# Shaping a nanobody against a bacterial acetyltransferase

The target is the [ribosomal protein bS18]-alanine N-acetyltransferase from Rhodospirillales, or possibly one domain of it. The site spans several strands and the neighbouring helical and loop segments.

Target sequence: MSDLPEVTFCGIEHVDLLAEMHSRSFAVSAWNAKDFLGLLIQKTNKGFIYCKNGHPVGFIIWQEVAGEAEILTFCVDPGSRGQGYSKKIISLLFEHLNQASVYKMFLEVSEDNMIALSLYRTMGFEEVARRSKYYHRPDGLSVDAVIMSVDI

Starting nanobody: QVQLQESGGGLVQAGGSLRLSCTTSGFTSSFYTLSWFRQAPGEEREFVGAIIRSDGSTYYADSVKGRFTISRDNAKNTFYLQMNSLKTEDTAVYYCAARVSMGSLSDRPVFYNYWGQGTQVTVSS

Co-folded model of the target and the binder:
């Protein structure tokens, strides 16, 4: 097992690790290593892996363009949840974005994802828009996408 | 490498119809959102609508709901914008664009990494 720094910025050498971590959180919706490669070769796309004692715990990937950012994917390993790591990872991202002169960050979350909505509100995100009936569920119901932002 | 190419633009009278095509190449399978934007002279690019490649879900700007329809043909790597009941206000250069996402879109053009070159649609009265 390689020892990774506590904050390990993502490069193309991490795509297999990222895919492995993503699969534990998203199962059939998970991105594979080729998807992460395509993501990370874009110069606007950045990410880091958060590690404890040399071991990956979670990661976050975002776009960063023209003083704005948007979270693309974010996960904490299921076995590490309930220990405040989601808040720590978002706080570290805020520190990075502030140093990079990013002034605003966006994300999108489905209106029925109560856990994620609560986390983001705790971290200072506020709803700024909705896309009405954006997600179409297999049962025929549609749910809104909630667009949230936070000033950095 | 991902490439997008629009076609099907032209001159049409108000009330008429036009179908735009966006031929795509270089995509891996999975999580691209494919969107149409438009830009009138002197204005910023405006979101028109999107289709999520993985599940076919669509979303439209309020200004075009009920008049415009997005569809896809994955065998041809092409997605379409069917524009009906065209108004002079629909005159613009239309762009297709692509974004890697977890099934989400953005109405902010800066977050789209891949763009076509645009096709002109002109709606005469």
């Amino acid at each position: 097992m390689s020892d990774l720094p506590e904050v390990t910025f993502c490069g193309i050498e991490h795509v297999d690790l990222l895919a492995e971590m993503h699969s534990r959180s998203f199962a059939v919706s998970a991105w594979n290593a080729k998807d992460f490669l395509g993501l990370l070769i874009q110069k606007t796309n950045k990410g880091f892996i958060y590690c404890k004692n040399g071991h990956p715990v979670g990661f976050i990937i975002w776009q960063e363009v023209a003083g704005e950012a948007e979270i693309l994917t974010f996960c904490v390993d299921p076995g590490s949840r309930g220990q405040g790591y989601s808040k720590k990872i978002i706080s570290l991202l805020f520190e990075h974005l502030n140093q990079a002169s990013v002034y605003k960050m966006f994300l999108e979350v489905s209106e029925d994802n109560m856990i994620a909505l609560s986390l983001y509100r705790t971290m200072g995100f506020e709803e700024v828009a909705r896309r009405s009936k954006y997600y179409h569920r297999p049962d025929g119901l549609s749910v809104d996408a909630v667009i949230m932002s936070v000033d950095i | 490498q991902v490439q997008l190419q629009e076609s099907g633009g032209g001159l049409v009278q108000a009330g008429g119809s036009l179908r735009l095509s966006c031929t795509t190449s270089g995509f891996t399978s999975s999580f691209y959102t494919l969107s149409w934007f438009r830009q009138a002279p002197g204005e910023e690019r405006e979101f028109v609508g999107a289709i999520i490649r993985s599940d076919g879900s669509t979303y439209y700007a309020d200004s075009v709901k009920g008049r415009f329809t997005i569809s896809r043909d994955n065998a041809k790597n092409t997605f379409y914008l069917q524009m009906n009941s065209l108004k002079t206000e629909d005159t613009a250069v239309y762009y297709c664009a692509a974004r890697v996402s977890m099934g989400s879109l953005s109405d902010r053009p800066v977050f789209y990494n891949y763009w076509g070159q645009g096709t002109q649609v002109t709606v005469s009265s």

Each chain is numbered sequentially, without an antibody scheme. However plausible, the structures and binding effects here are predictions, not measurements. Each mutant is built on and compared with the reference, the best design so far.

## 1. Ser101Pro

Problem: What happens when proline stiffens the binder's CDR3 at position 101?

Solution: Predicted binding is far weaker. Serine only grazes target Trp31, yet the mutant cannot be placed reliably. Proline may forbid a shape the loop needs.

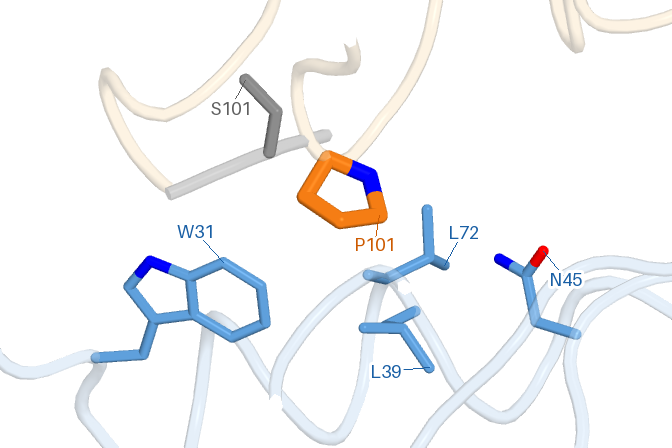
Ser101Pro, with the old side chain gray, the new one orange, and target Trp31, Leu39, Asn45 and Leu72 blue. Throughout, dashed lines are the polar contacts of just the one model drawn; a bond that most other predictions lack is treated as absent in the text.

## 2. Arg99Tyr + Tyr114Asn

Problem: How does CDR3 respond to tyrosine at 99 and asparagine at 114?

Solution: The pair is expected to hurt greatly. In the reference, Arg99 forms a salt bridge with target Glu70 and hydrogen-bonds to Gln63, while Tyr114 bonds to target Gln42. The mutant has no dependable pose, and either swap could be responsible.

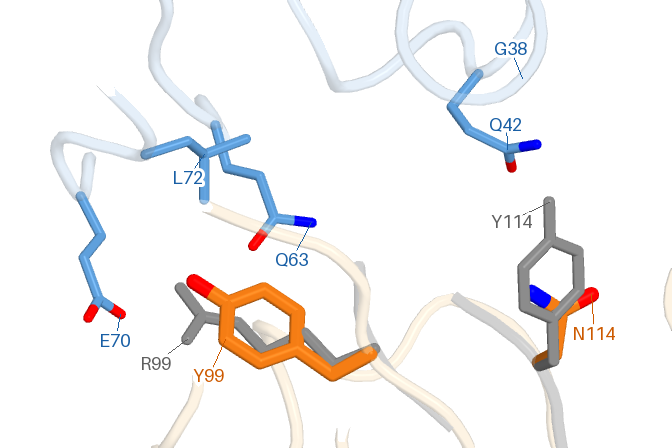
Arg99Tyr + Tyr114Asn laid onto the earlier pose, with target Gln42, Gln63 and Glu70.

## 3. Ile52Phe

Problem: Does an aromatic ring at CDR2 position 52 matter?

Solution: Predicted affinity is about unchanged, so isoleucine stays. Both side chains rest against target Tyr134, apparently offering equivalent hydrophobic contact.

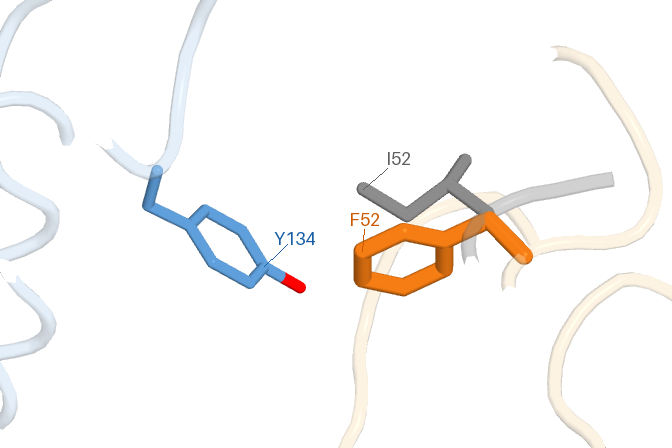
Ile52Phe beside target Tyr134.

## 4. Ser106Thr + Val110Leu

Problem: What comes of adding one carbon to each of these CDR3 side chains?

Solution: Predicted binding is stronger, and this mutant becomes the reference. Leu110 keeps valine's contact with target Val65, while position 106 remains marginal. The pose shifts: binder Ser30 and Ser104 gain backbone hydrogen bonds to target Asp35 and Glu70 respectively, and Ser101 meets target Leu72. Binder Gly103 and Leu105 leave target Tyr134. The gain may reflect this repositioning, and neither swap can be credited alone.

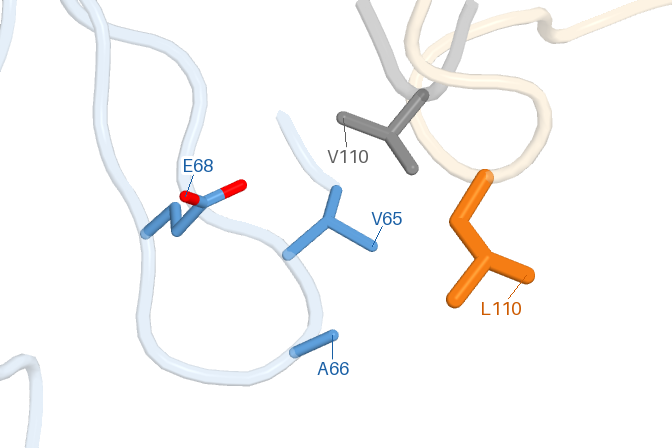
Val110Leu with target Val65, Ala66 and Glu68.

## 5. Gly103Gln

Problem: What if this CDR3 glycine acquires a long polar side chain?

Solution: Predicted affinity decreases sharply. Glycine skims target Glu70 and Arg131, whereas glutamine skims Glu108, Tyr134 and Tyr135, and neighbouring contacts rearrange. The loop may depend on glycine's small size or flexibility.

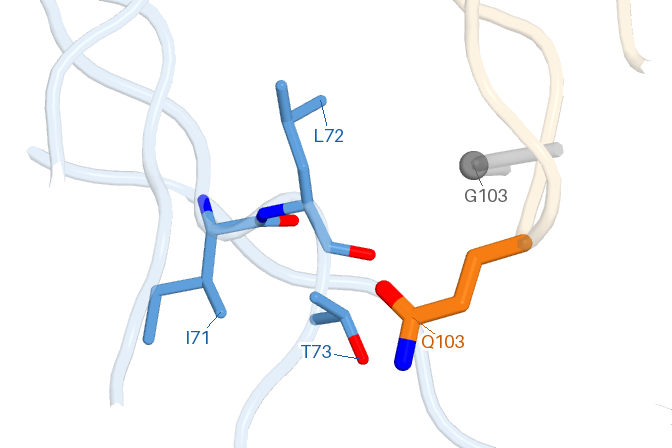
Gly103Gln, old binder laid onto the new pose, with target Ile71, Leu72 and Thr73.

## 6. Arg108His

Problem: How does histidine compare with arginine at CDR3 position 108?

Solution: The mutant is predicted to bind far worse. A salt bridge with target Glu68 dwindles to a faint touch, probably because histidine is shorter and mostly uncharged.

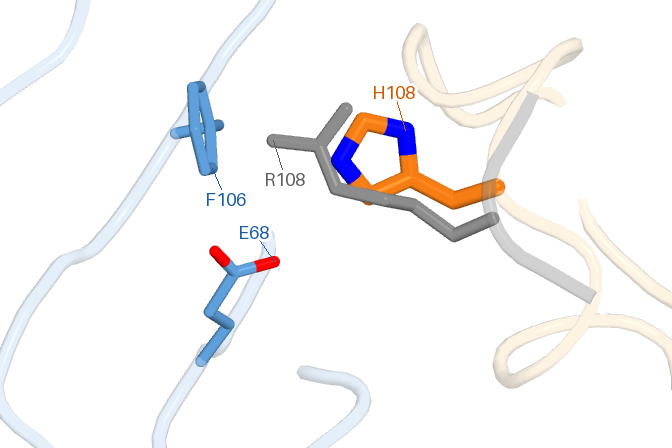
Arg108His with target Glu68 and Phe106.

## 7. Arg108Pro

Problem: And what does proline do at the same position?

Solution: It is predicted to diminish binding severely, and no trustworthy pose emerges. Proline cannot make the salt bridge to target Glu68 and may also distort the loop.

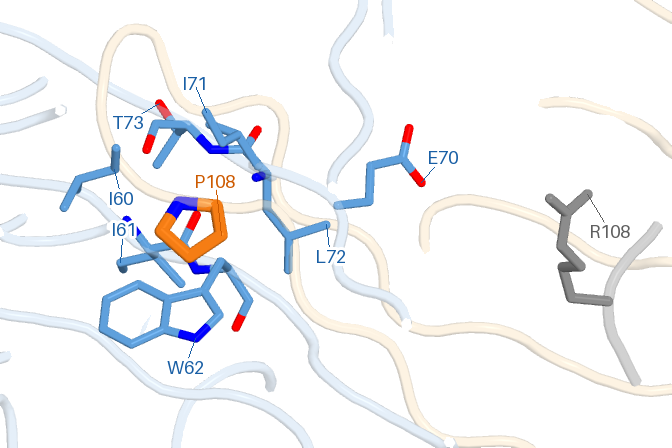
Arg108Pro laid onto the earlier pose, with target Trp62, Glu70 and Leu72.

## 8. Leu105Asn

Problem: What follows when this CDR3 leucine becomes polar at a similar size?

Solution: Predicted binding is much weaker. Leucine lies against target Glu70 and Phe106, with a backbone hydrogen bond to Glu70. Asparagine bonds to target Tyr134 instead, which seems poor compensation for that packing.

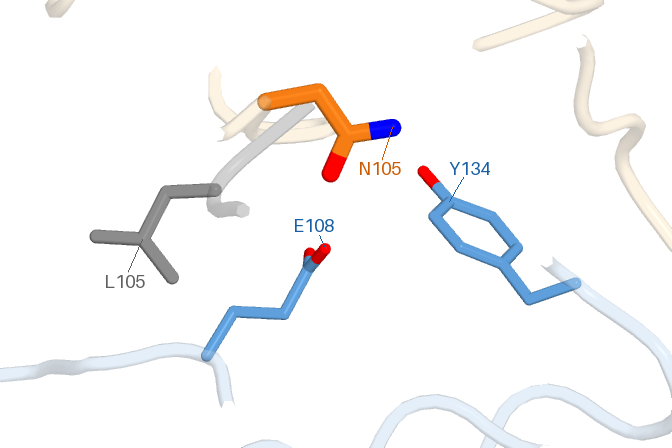
Leu105Asn, old binder laid onto the new pose, with target Glu108 and Tyr134.

## 9. Ser104Met

Problem: How does a flexible hydrophobic chain fare at CDR3 position 104?

Solution: The swap is expected to hurt. Serine hydrogen-bonds to target Glu70 and Arg131 and contacts Glu108 and Ile147. Methionine lies against target Glu70, Ile71 and Leu72 instead, apparently without repaying the lost bonds.

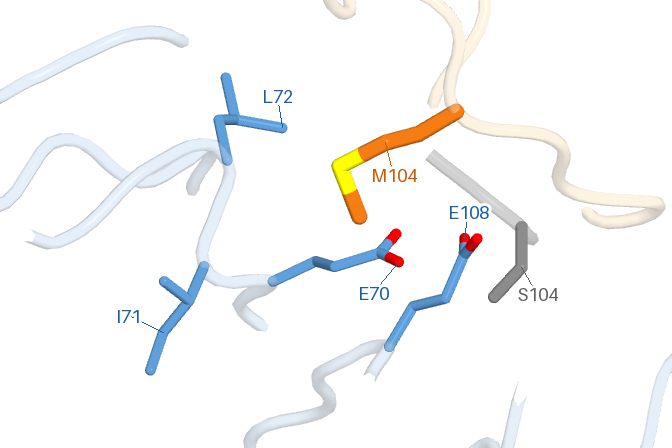
Ser104Met, old binder laid onto the new pose, with target Glu70, Ile71 and Leu72.

## 10. Ser104Trp

Problem: What about a large aromatic side chain there?

Solution: Predicted affinity increases, making this the reference. Tryptophan retains the backbone bond to target Glu70 and covers Phe106, Ala129, Arg131 and Ile147. Binder Met102 and Gly103 gain backbone bonds to target Arg131. The broad ring probably suits a patch that methionine misses.

Binder Ser30 and Ser101 lose their contacts, as in mutants 5, 8 and 9, so such losses alone are unlikely to explain those setbacks.

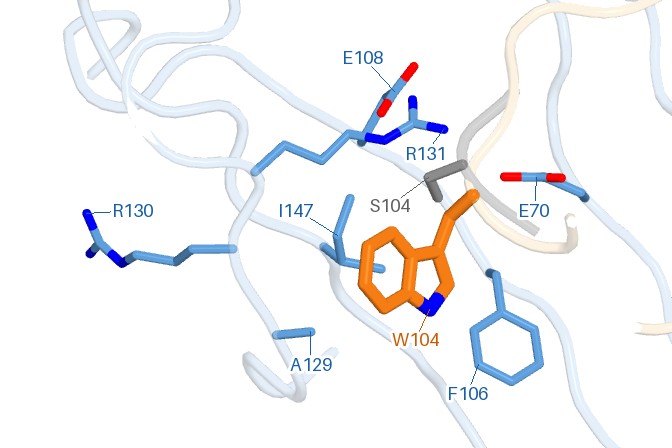
Ser104Trp with target Glu70, Phe106, Ala129, Arg131 and Ile147.

## 11. Ser29Arg + Phe111Leu

Problem: What results from arginine in CDR1 together with a smaller hydrophobic residue in CDR3?

Solution: This mutant is predicted to bind much worse, with no reliable placement. In the reference, Ser29 touches target Asp35, and Phe111 sits against target Gln63, Val65 and Glu68. Losing the ring may matter, but the swaps cannot be separated.

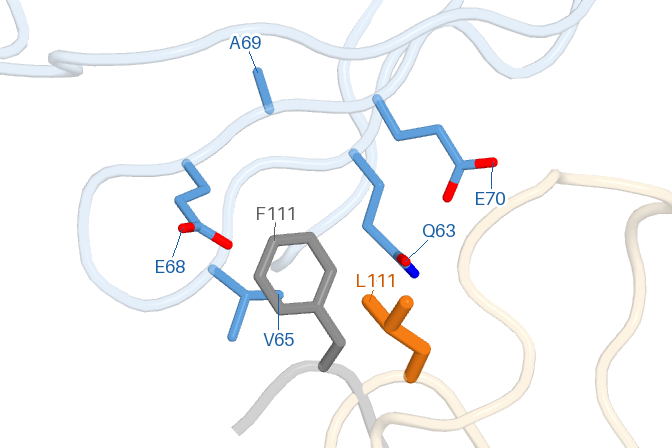
Phe111Leu with target Gln63, Val65 and Glu68.

## 12. Phe31Leu

Problem: How does trading a CDR1 ring for a branched chain play out?

Solution: It is predicted to boost binding and joins the reference. Both residues contact target Trp31, Asp35 and Leu39, so the contacts do not explain the gain. Leucine may simply fit more comfortably.

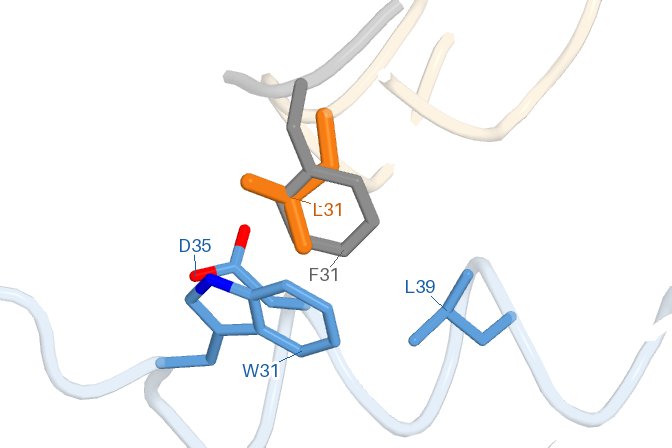
Phe31Leu with target Trp31, Asp35 and Leu39.

## 13. Ser57Ile

Problem: What does extra hydrophobic bulk do at CDR2 position 57?

Solution: Predicted binding holds about steady, and serine stays. Isoleucine turns a glancing touch on target Tyr134 into fuller packing, without evident benefit.

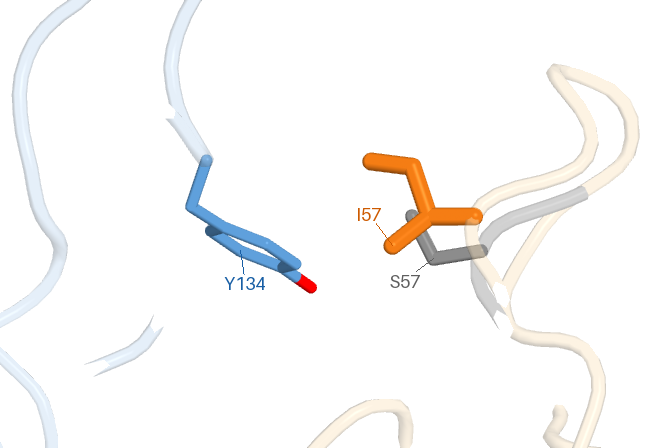
Ser57Ile beside target Tyr134.

## 14. Gly103Pro

Problem: What if proline constrains CDR3 at position 103?

Solution: The swap is expected to hurt badly. Binder positions 102 and 103 lose their backbone bonds to target Arg131, and proline merely brushes target Tyr134. Together with the glutamine result, this suggests a need for glycine.

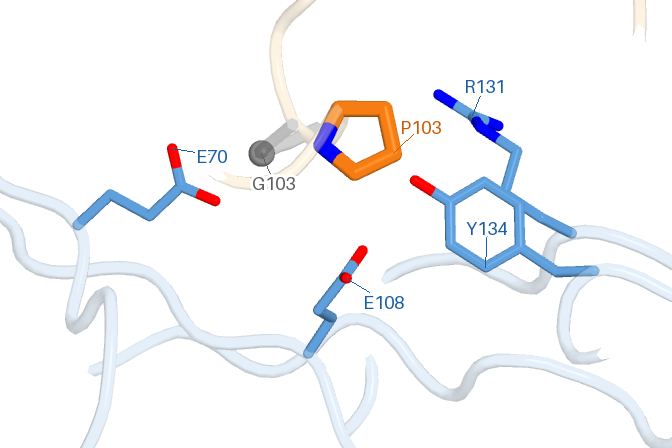
Gly103Pro with target Glu70, Glu108, Arg131 and Tyr134.

## 15. Leu105Val + Asn113Leu

Problem: How does CDR3 take a shorter residue at 105 and a nonpolar one at 113?

Solution: Predicted affinity decreases steeply. Position 105 moves from target Glu70 and Phe106 to Arg131 and Tyr134. Leu113 touches target Gln42 and Thr44 but lacks asparagine's hydrogen bond to Gln42. Binder Met102 and Gly103 also lose their bonds to target Arg131. Either swap may contribute.

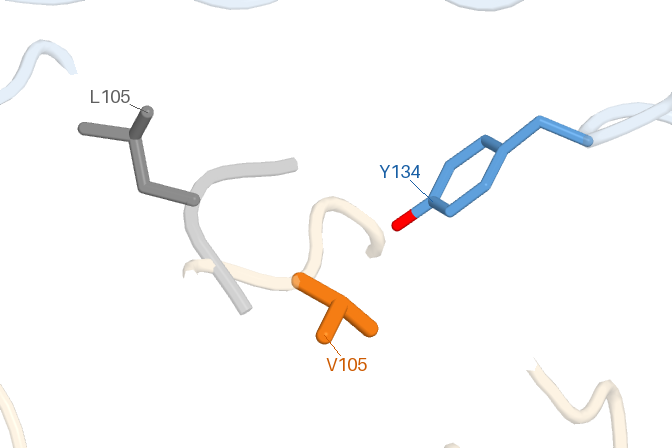
Leu105Val, old binder laid onto the new pose, with target Tyr134.

## 16. Tyr59Phe

Problem: Does removing this CDR2 hydroxyl make a difference?

Solution: The mutant is predicted to bind about equally well, so tyrosine remains. Phenylalanine gives up a hydrogen bond to target Arg131 but still leans on it and adds contact with Tyr134, perhaps an even trade.

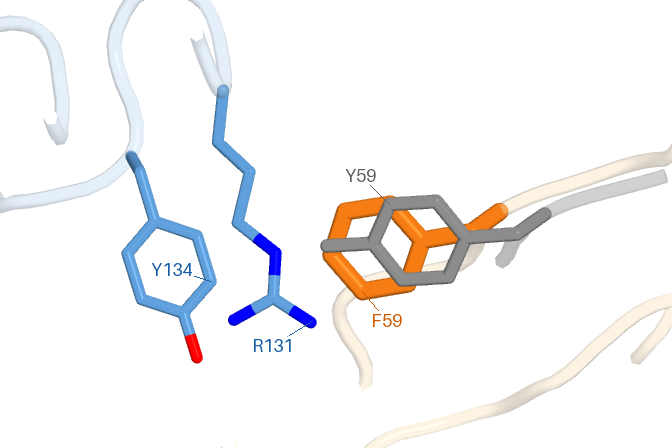
Tyr59Phe with target Arg131 and Tyr134.

## 17. Asp55Pro + Arg99Met

Problem: What happens when CDR2 and CDR3 each shed a charge?

Solution: Predicted binding is far weaker. Position 55 loses only a faint touch on target Tyr134, whereas Met99 forfeits arginine's bonds to target Glu70 and Gln63. Binder Phe111 also loses its backbone bond to Gln63. Removing arginine is the likelier cause, though it is never tested alone.

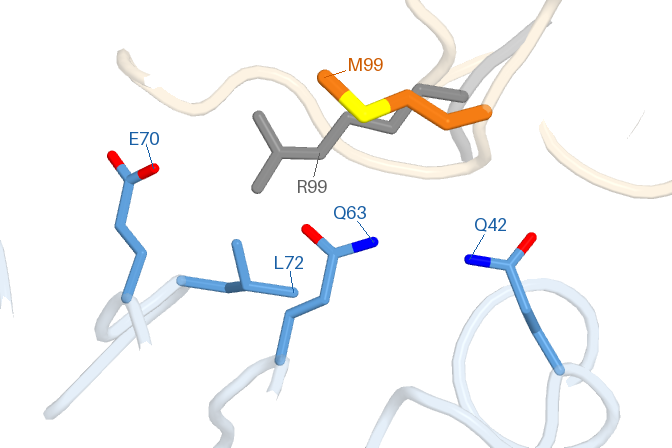
Arg99Met with target Gln42, Gln63, Glu70 and Leu72.

## 18. Ser29Tyr + Tyr114Leu

Problem: What if CDR1 gains a tyrosine while CDR3 gives one up?

Solution: The pair is predicted to diminish binding greatly. Position 29 exchanges a hydrogen bond to target Asp35 for contact with Gly38, and position 114 loses its hold on target Gln42. Both lost polar contacts may matter.

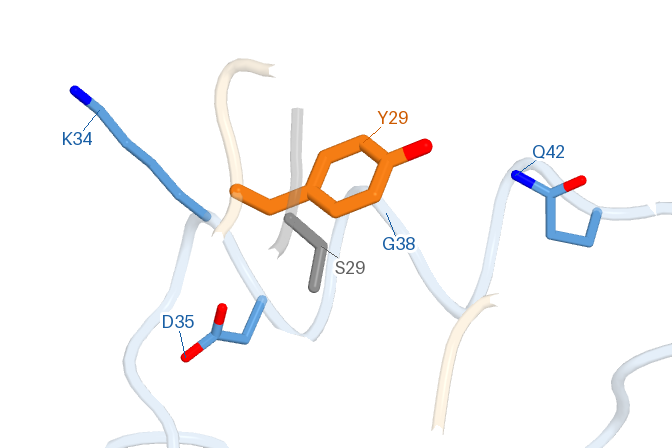
Ser29Tyr with target Lys34, Asp35, Gly38 and Gln42.

## What this target wants

The best design is mutant 12, carrying Phe31Leu + Ser104Trp + Ser106Thr + Val110Leu. It has a confidently modelled interface and is predicted to bind far better than the start.

Final sequence: QVQLQESGGGLVQAGGSLRLSCTTSGFTSSLYTLSWFRQAPGEEREFVGAIIRSDGSTYYADSVKGRFTISRDNAKNTFYLQMNSLKTEDTAVYYCAARVSMGWLTDRPLFYNYWGQGTQVTVSS

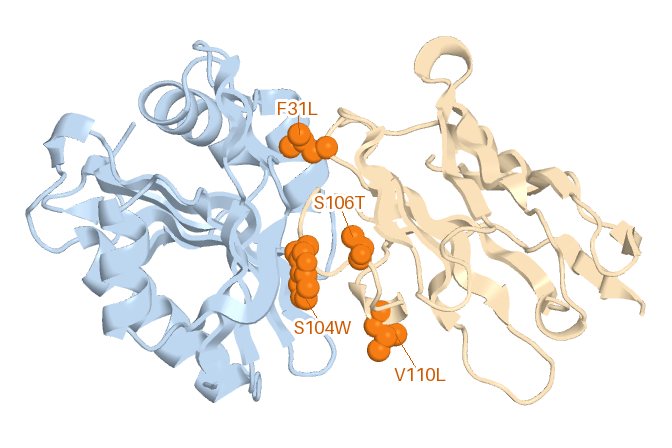
The final complex, target pale blue and binder pale orange, with side chains that differ from the start as orange spheres.

The predictions favor an interface carried mainly by CDR3. Arginines at 99 and 108 pair with target Glu70 and Glu68. Glycine at 103, tryptophan at 104 and leucine at 105 combine backbone bonds to target Glu70 and Arg131 with packing around Phe106. Hydrophobic Leu110 and Phe111 cover target Val65, and in CDR1, leucine is preferred to phenylalanine at 31.

The favored design also keeps hydrogen-bonding side chains at 29, facing target Asp35, and at 113 and 114, facing target Gln42. Evidence for these positions, as for 99, 106, 110 and 111, comes only from paired swaps.

The predictions discourage proline at 101, 103 or 108, glutamine at 103, methionine at 104, asparagine at 105 and the loss of either salt bridge. The single CDR2 swaps near target Tyr134 make little predicted difference.